# Shaping a nanobody against an Undibacterium glutaredoxin family protein

The surface this nanobody covers joins a helix to a neighbouring strand and the loops around them. It belongs to a glutaredoxin family protein from Undibacterium and mixes hydrophobic side chains with polar and acidic ones.

Target sequence: MNQFTLYSRSYCHLCDDMLQQLLPYQAQYAFEIKVIDLDTEASPELLAIYDELVPVLLGQKEGAEPQQICHYFLDAVKLKAFFDE

Starting nanobody: QVQLVESGGGLVQPGGSLRLSCVASGFSSLSFRVHGMGWFRQAPGKEREGLSRIGGYPGTRTSYSDSVKGRFTISRDNAKNTVYLQMNSLKPEDTAVYYCARGKYISRYSTDYAYWGQGTQVTVSS

The two are predicted to dock like this:
Amino acid sequence: MNQFTLYSRSYCHLCDDMLQQLLPYQAQYAFEIKVIDLDTEASPELLAIYDELVPVLLGQKEGAEPQQICHYFLDAVKLKAFFDE
Amino acid sequence: QVQLVESGGGLVQPGGSLRLSCVASGFSSLSFRVHGMGWFRQAPGKEREGLSRIGGYPGTRTSYSDSVKGRFTISRDNAKNTVYLQMNSLKPEDTAVYYCARGKYISRYSTDYAYWGQGTQVTVSS
Repeated sequence: MNQFTLYSRSYCHLCDDMLQQLLPYQAQYAFEIKVIDLDTEASPELLAIYDELVPVLLGQKEGAEPQQICHYFLDAVKLKAFFDE
Repeated sequence: QVQLVESGGGLVQPGGSLRLSCVASGFSSLSFRVHGMGWFRQAPGKEREGLSRIGGYPGTRTSYSDSVKGRFTISRDNAKNTVYLQMNSLKPEDTAVYYCARGKYISRYSTDYAYWGQGTQVTVSS
């Protein structure tokens, strides 16, 4: 099953917007979403990488490495390309 | 950042009722509403047992284990970041520590739970 990781922050309208736009795709595609809040759940390593980029959406095919799909705004073209792989 | 705090446990006679509450804090503006929630229990010397699950938005889909179906009802109040377990027709076998948990993933298929409360004791004295 495909997995998405959404790196987020506690007070982030763009993060909420990305999640709200991603959720309806669960009607058509089988996937899970893990939300990681950088303010409370991130290691120093994750903060160093993603702090200025949130929201960041990573996609992972079963048995594959995660890949960044988009950040700041949901990119529907890249998202659909990820599903079609 | 997520904290879950159960309350409403206590001592009750067989046949009695209790309502457990689980208050969630430390969520993003959508997080509580979109995640599934579950109730579990663990009696001394036993493995933790899943009792009930309630789905996140959009929905109110619920499921129950055979041991509690018909006696327990799960519900949620997203405005209060709270999940409830109404427990009726309590039996001595229901004596345990009761835990709530939040789903690890936003998923239609999720059986994985992260973030666990500290638990609340329910004792049904015969």

Numbering runs sequentially along each chain rather than by an antibody scheme. Target residues are always identified as such, and all others belong to the binder. Structures and outcomes are computed rather than measured: each binding change reflects how a structure prediction model rates the variant's interface.

At the start, the binding loop CDR1 lies against the target helix, while CDR3 meets both the helix and the strand around target I33. Each variant is built on and compared with the working design, the best so far.

## 1. What follows from S28K in CDR1 and G103E in CDR3?

Prediction: The ranking is about the same, and neither replacement is kept. S28 only grazes target S10 and D16, whereas the longer lysine rests against target S10, D37 and T40. Position 103 has no steady contact either way. Nearby, R33 gains a salt bridge to target D16, but the rearranged contacts bring no net advantage.

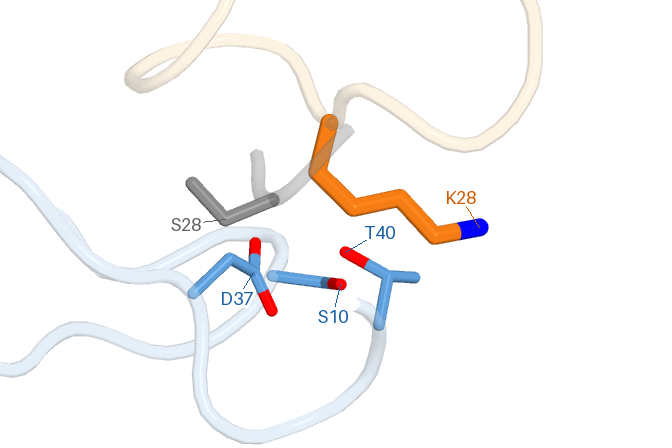
S28K near target S10, D37 and T40, with the old binder laid onto the new pose, the old side chain gray, the new one orange and target residues blue. Throughout, dashed lines are the polar contacts of just the one model drawn; the discussion ignores those that don't recur across predictions.

## 2. How does the design fare with S29N in CDR1 and Y115R in CDR3?

Prediction: It ranks worse. S29 has no steady contact, while Y115 hydrogen-bonds to target E41. Arginine could in principle pair with that glutamate, but the variant cannot be placed reliably. Losing the tyrosine's bond is a plausible, unproven cause.

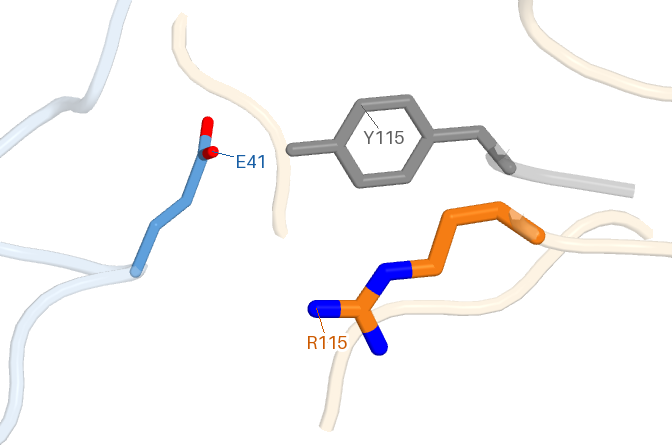
Y115R beside target E41.

## 3. What do L30R and V34L do in CDR1?

Prediction: The ranking hardly moves, so the starting design stays. Arginine trades the contacts of L30 with target L19 and Q20 for a salt bridge to target D16. L34 keeps valine's contact with target L23 and also reaches target L19, while I106 loses its packing against target I33. These gains and losses may cancel.

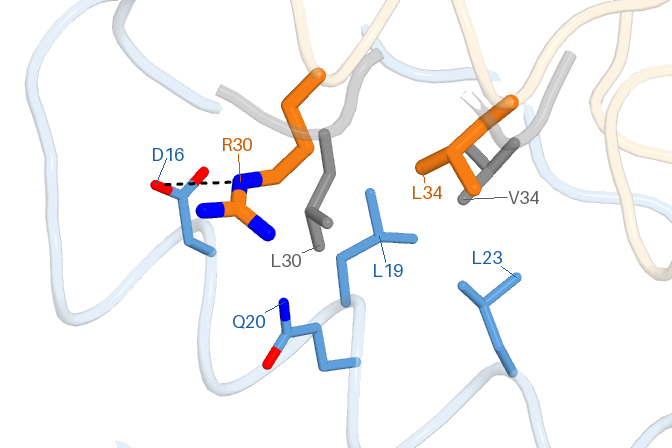
L30R and V34L with target D16, L19, Q20 and L23.

## 4. What comes of S31Y and G36A in CDR1, with G59E in CDR2?

Prediction: This variant ranks better and becomes the working design. S31 has no lasting contact, but tyrosine lays its ring against target L19 and V35 and hydrogen-bonds to target S8. A ring tipped with a hydroxyl suits a hydrophobic patch with a polar edge. Positions 36 and 59 do not engage the target, so Y31 is the likeliest contributor, though it is not tested alone.

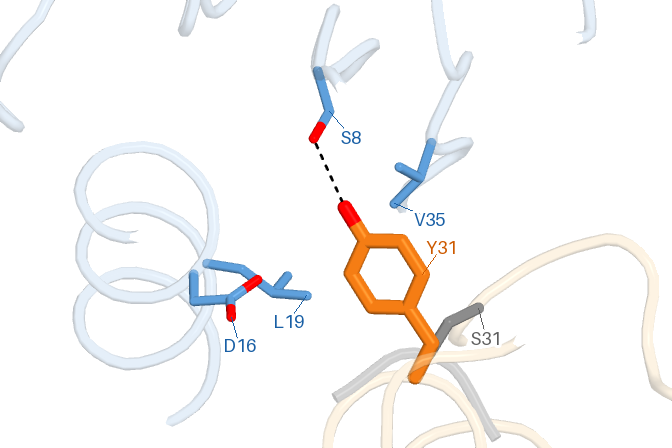
S31Y among target S8, D16, L19 and V35.

## 5. What is the effect of R33N in CDR1, with I106T and S110Y in CDR3?

Prediction: The result is a large predicted loss. R33 and S110 only brush the target. I106, however, nestles against target L19 and I33, and its backbone hydrogen-bonds to target Q26 and the backbone of target I33. Smaller, polar threonine may undermine this anchor, although no dependable structure emerges to show it.

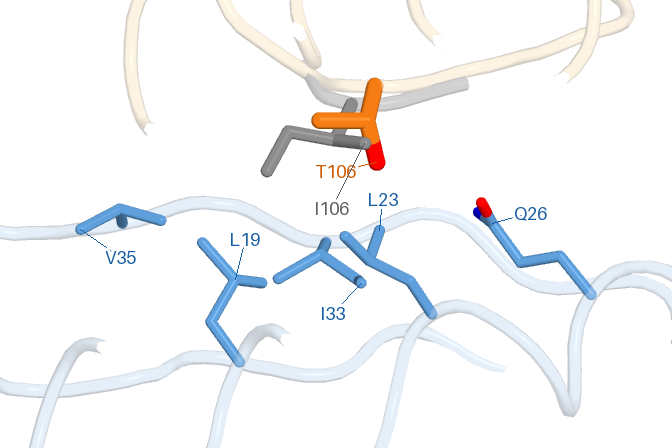
I106T laid onto the earlier design's pose, with target L19, L23, Q26, I33 and V35.

## 6. How do I106H and S110H in CDR3 compare?

Prediction: They rank far lower. The binder's placement becomes uncertain, so only the old contacts offer clues. S110 merely skims target E32, while I106 occupies a hydrophobic site that probably suits histidine's flat, polar ring poorly.

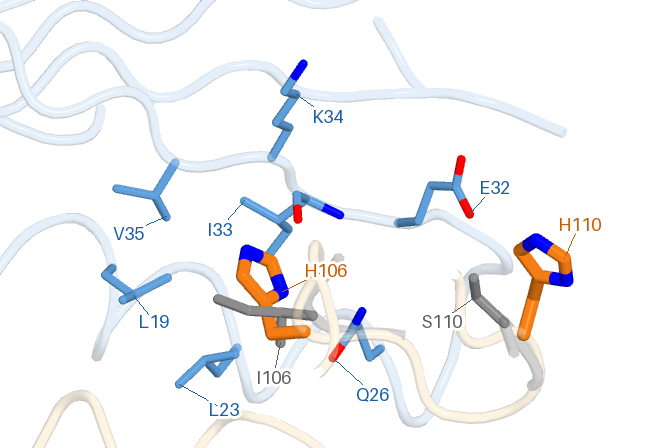
I106H and S110H laid onto the earlier design's pose, near target L19, Q26, E32 and I33.

## 7. What happens with L30G and Y31W in CDR1, plus S110Y in CDR3?

Prediction: The combination is predicted to impair binding. Glycine removes the side chain that lies against target D16, L19 and Q20. Tryptophan is bulkier than Y31 and lacks its hydroxyl for bonding to target S8, while S110 has little contact to lose. Without a trustworthy model of the complex, these effects cannot be separated.

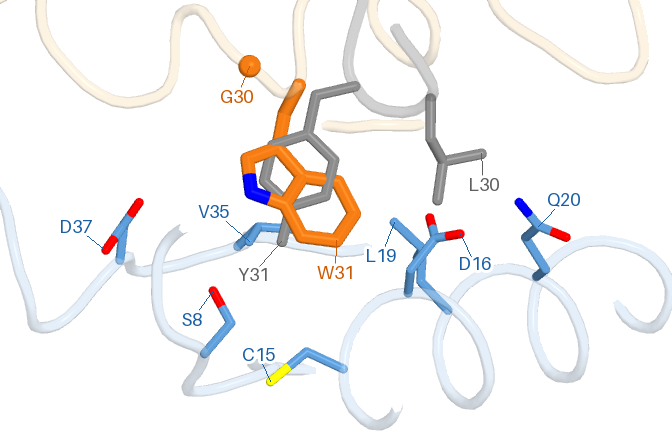
Y31W and L30G with target S8, D16, L19, Q20 and V35.

## 8. Where do L30V and Y31G in CDR1 leave the design?

Prediction: It ranks lower. Valine still touches target D16 but misses target L19 and Q20. Glycine gives up the tyrosine's hydrogen bond and packing, and the binder shifts on the target. Together, these neighbouring side chains appear to help seat CDR1.

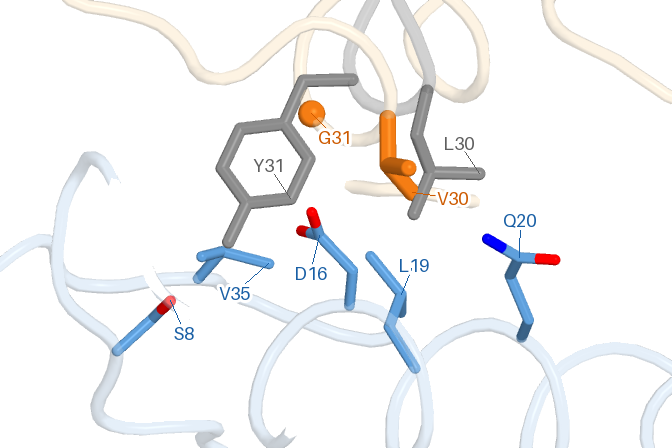
L30V and Y31G beside target S8, D16, L19, Q20 and V35.

## 9. What do R33Y in CDR1 and S107T and Y115F in CDR3 bring?

Prediction: They bring a predicted loss. Position 33 loses its faint contact with target Q20, while threonine sits more firmly against target E32 than serine does. Phenylalanine lacks the hydroxyl of Y115, and the hydrogen bond to target E41 disappears, which is the most evident candidate for the decline.

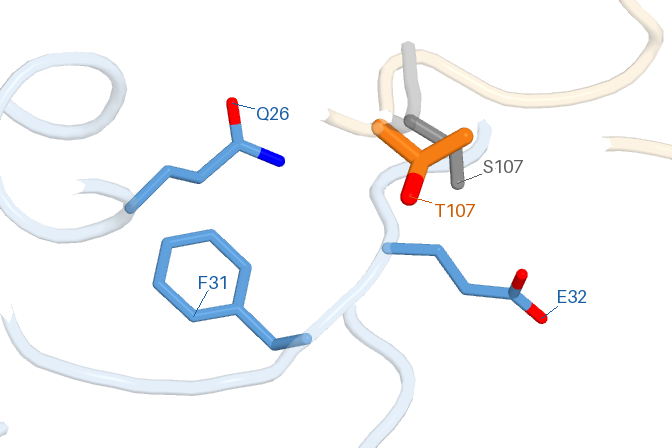
S107T with target Q26, F31 and E32.

## 10. How does CDR3 respond to I106L and R108Y?

Prediction: The variant ranks far worse. No reliable binding arrangement is found. Leucine is hydrophobic like isoleucine but branches farther from the backbone, so the site by target L19 and I33 may demand a particular shape. R108 only lightly meets target Q26, though its replacement could also contribute.

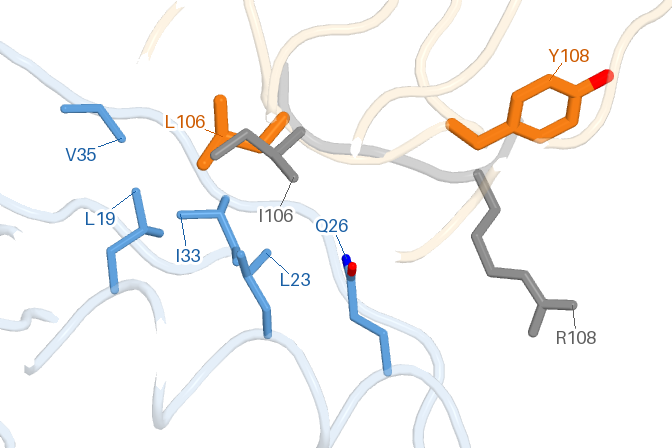
I106L and R108Y near target L19, L23, Q26, I33 and V35.

## 11. What follows from S28K in CDR1 and G55V in CDR2?

Prediction: The pair is predicted to improve binding, and both join the working design. Where S28 has no steady contact, lysine forms a salt bridge with target D16 and hydrogen-bonds to the backbone of target R9 and S10. Its long, positive side chain suits this acidic spot. V55 makes no steady contact, but nearby Y57 now rests on target L23.

Either replacement could matter. In variant 1, K28 finds different partners and the ranking is level, suggesting that its value depends on its surroundings.

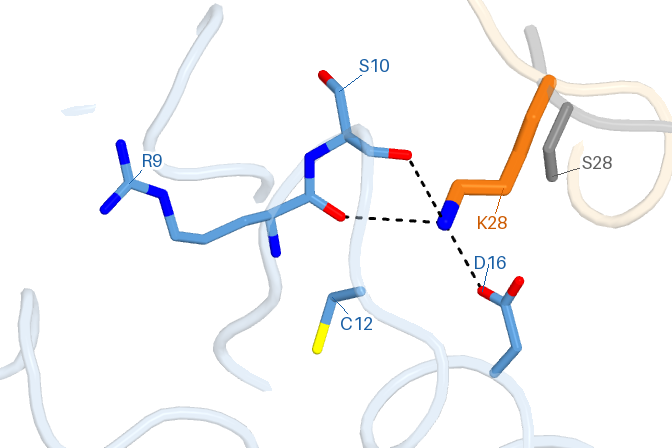
S28K with target R9, S10, C12 and D16.

## 12. What comes of V34W in CDR1 and Y105H in CDR3?

Prediction: This variant is far inferior by the score. V34 sits against target L23, where tryptophan may be too large. Y105 lies along target E32, I33 and K34 and hydrogen-bonds to target Q3, and histidine would offer less surface and reach. Both explanations are tentative because the new complex is not modelled with confidence.

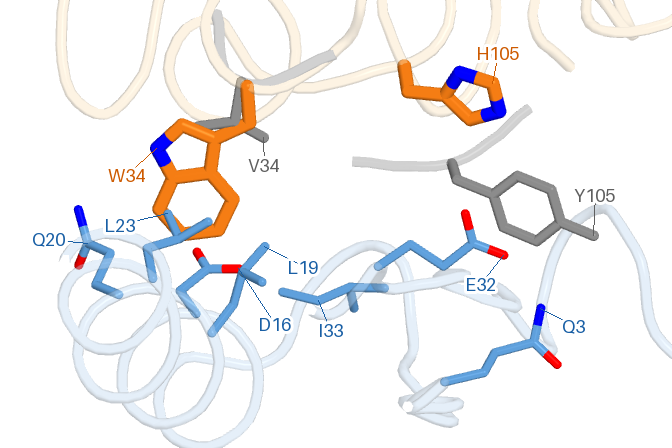
Y105H and V34W laid onto the earlier design's pose, near target Q3, L19, L23, E32 and I33.

## 13. How do Y57V in CDR2 and S107D and Y115F in CDR3 fare?

Prediction: They rank worse. Valine scarcely reaches target L23, where Y57 makes steady contact. Aspartate keeps serine's contact with target E32 but brings like charges together. F115 again lacks the hydrogen bond to target E41. Any of these could contribute.

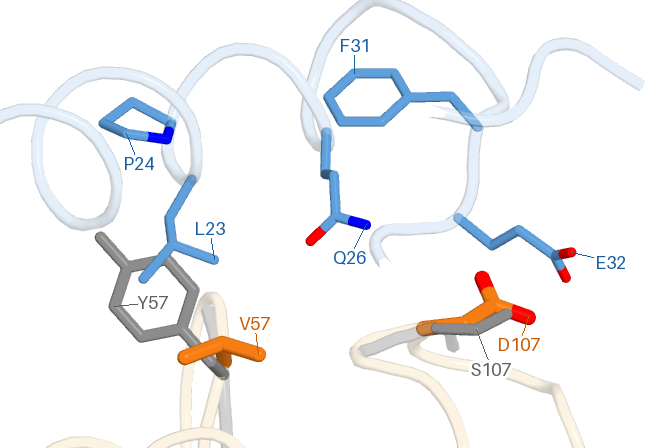
S107D and Y57V with target L23, P24, Q26, F31 and E32.

## 14. What is the effect of Y57M in CDR2 and I106F in CDR3?

Prediction: A large predicted loss follows. Methionine removes the ring lying on target L23, and phenylalanine may crowd the space by target L19 and I33. The binder has no convincing placement, as with every other replacement of I106, although each comes with companion changes.

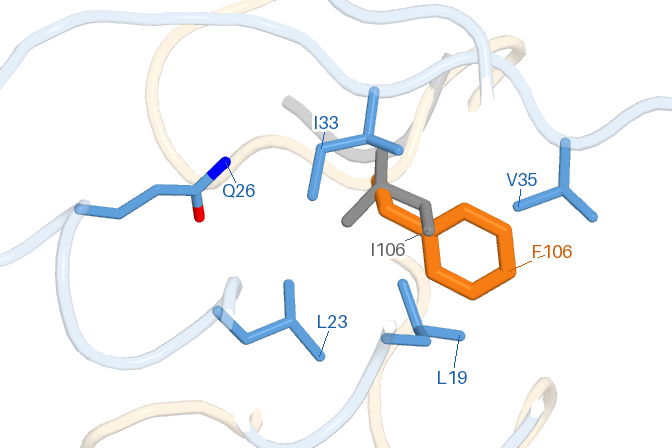
I106F among target L19, L23, Q26, I33 and V35.

## 15. What happens with H35Y in CDR1 and G103E in CDR3?

Prediction: The variant ranks higher, and both replacements are carried forward. H35 has no steady contact, whereas the longer tyrosine touches target V35 and hydrogen-bonds to its backbone. Y31 also gains packing and a hydrogen bond with target D37, and R108 settles against target Q26. Position 103 still does not engage the target, making Y35 the more probable source of the gain, though an indirect role for E103 remains possible.

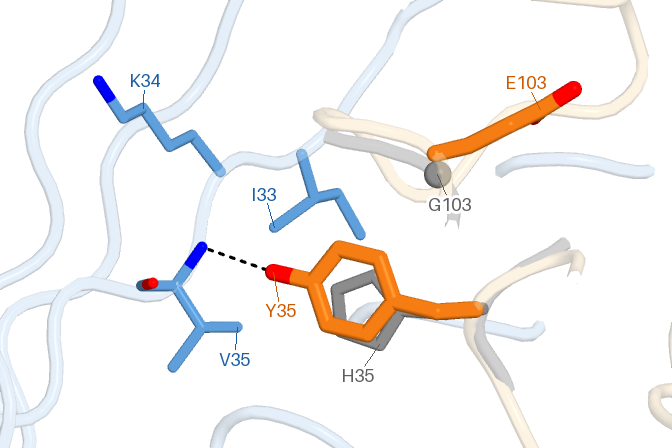
H35Y and G103E with target I33, K34 and V35.

## 16. Where do L30W in CDR1 and S107G in CDR3 lead?

Prediction: The design ranks far lower. Tryptophan meets target D16, L19 and Q20 just as leucine does, while glycine loosens the contact with target E32. Elsewhere, Y31 lets go of target D37, and Y35 loses its hydrogen bond to target V35. Extra bulk may displace CDR1, or glycine may slacken CDR3, but the contacts only partly explain so large a drop.

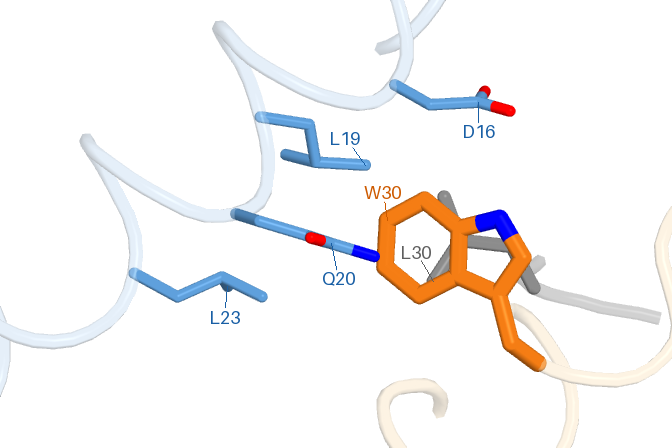
L30W against target D16, L19, Q20 and L23.

## 17. What do K28S and Y31S do in CDR1?

Prediction: Restoring both serines is predicted to impair binding. S28 hydrogen-bonds to target D16 but lacks lysine's salt bridge and its bonds to the target backbone. S31 hardly reaches target L19 and V35 and loses target D37, while I106 slips off target L19. New hydrogen bonds from Q1 and G26 to target T40 apparently do not compensate.

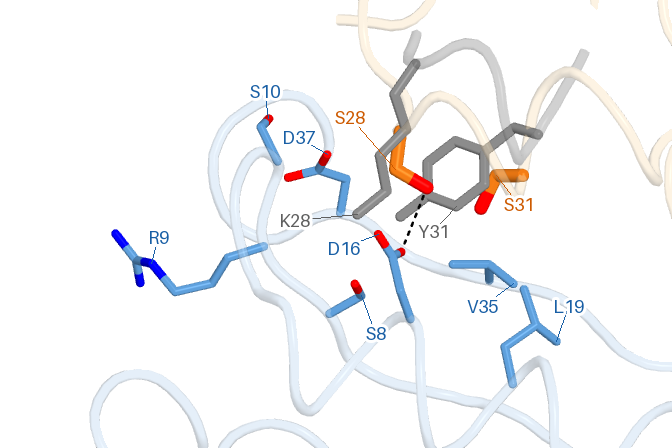
Y31S and K28S with target R9, S10, D16, L19, V35 and D37.

## 18. How do Y31M in CDR1 and S107T and Y109H in CDR3 compare?

Prediction: They are inferior by the score. T107 and H109 preserve the contacts with target E32 and M1, respectively. Methionine still covers target L19 and V35 but cannot replace tyrosine's hydrogen bond to target D37. The bonds from K28 to target S10 and from Y35 to target V35 also vanish, suggesting that hydrophobic packing is only part of the role of Y31.

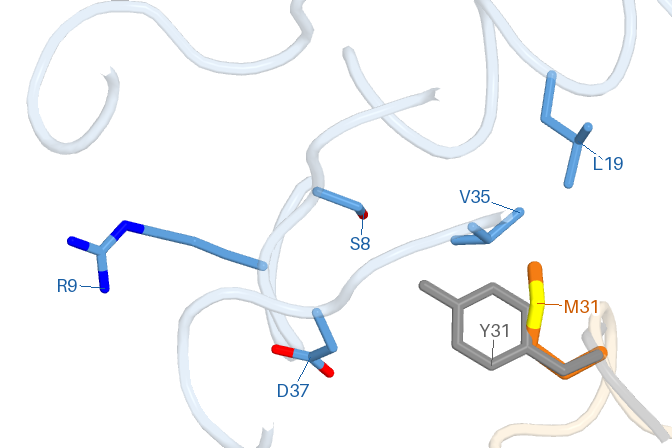
Y31M near target S8, R9, L19, V35 and D37.

## 19. What follows from L30K in CDR1 and Y105N in CDR3?

Prediction: The variant ranks worse. Lysine forms a salt bridge with target D16 but abandons leucine's contacts with target L19 and Q20. Asparagine stays along the strand and adds a hydrogen bond to target E32. Meanwhile, Y31 switches from target D37 to target D16, and Y35 loses its bond to the target backbone. The new polar contacts seem not to repay this disturbance.

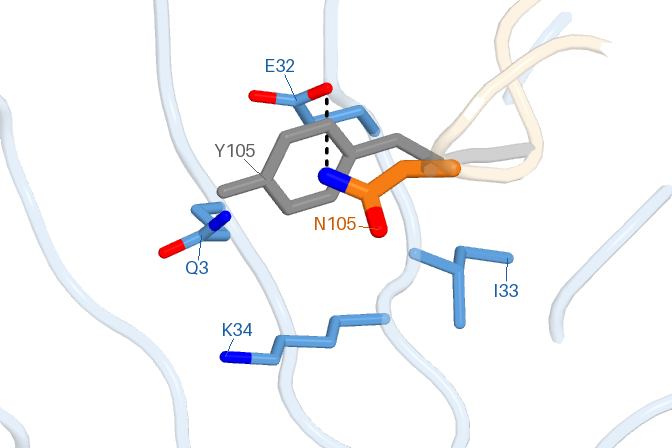
Y105N beside target Q3, E32, I33 and K34.

## The final design

The best design is variant 15, which carries S28K, S31Y, H35Y, G36A, G55V, G59E and G103E. It ranks far better than the start, and its predicted interface is moderately confident.

Final nanobody: QVQLVESGGGLVQPGGSLRLSCVASGFKSLYFRVYAMGWFRQAPGKEREGLSRIVGYPETRTSYSDSVKGRFTISRDNAKNTVYLQMNSLKPEDTAVYYCAREKYISRYSTDYAYWGQGTQVTVSS

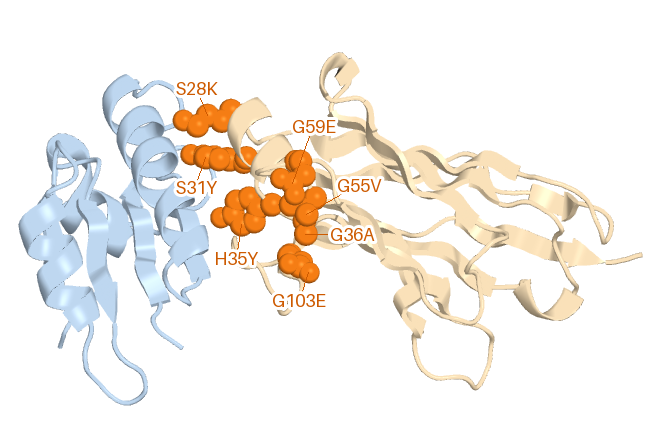
The whole final complex, with the target pale blue, the binder pale orange and side chains that differ from the start as orange spheres.

## What this target wants from a binder

In CDR3, the predictions favor isoleucine at 106, with its side chain against target L19 and I33 and its backbone paired with the target strand. They also favor Y105 along that strand, serine at 107 beside target E32, and tyrosine at 115 to hydrogen-bond with target E41.

In CDR1, they favor lysine at 28 to reach target D16 and the nearby loop backbone, and tyrosines at 31 and 35 that combine packing with hydrogen bonds. The target helix suits moderately sized hydrophobic residues at 30 and 34, supported by Y57 from CDR2.

Because replacements come in groups, these preferences are inferences. The predictions argue against replacing I106, putting tryptophan at 30 or 34, shrinking positions 30 and 31, removing the hydroxyls at 31 and 115, or placing an acid beside target E32. Trading the hydrophobic packing at 30 for a salt bridge brings no predicted gain in either variant that does so.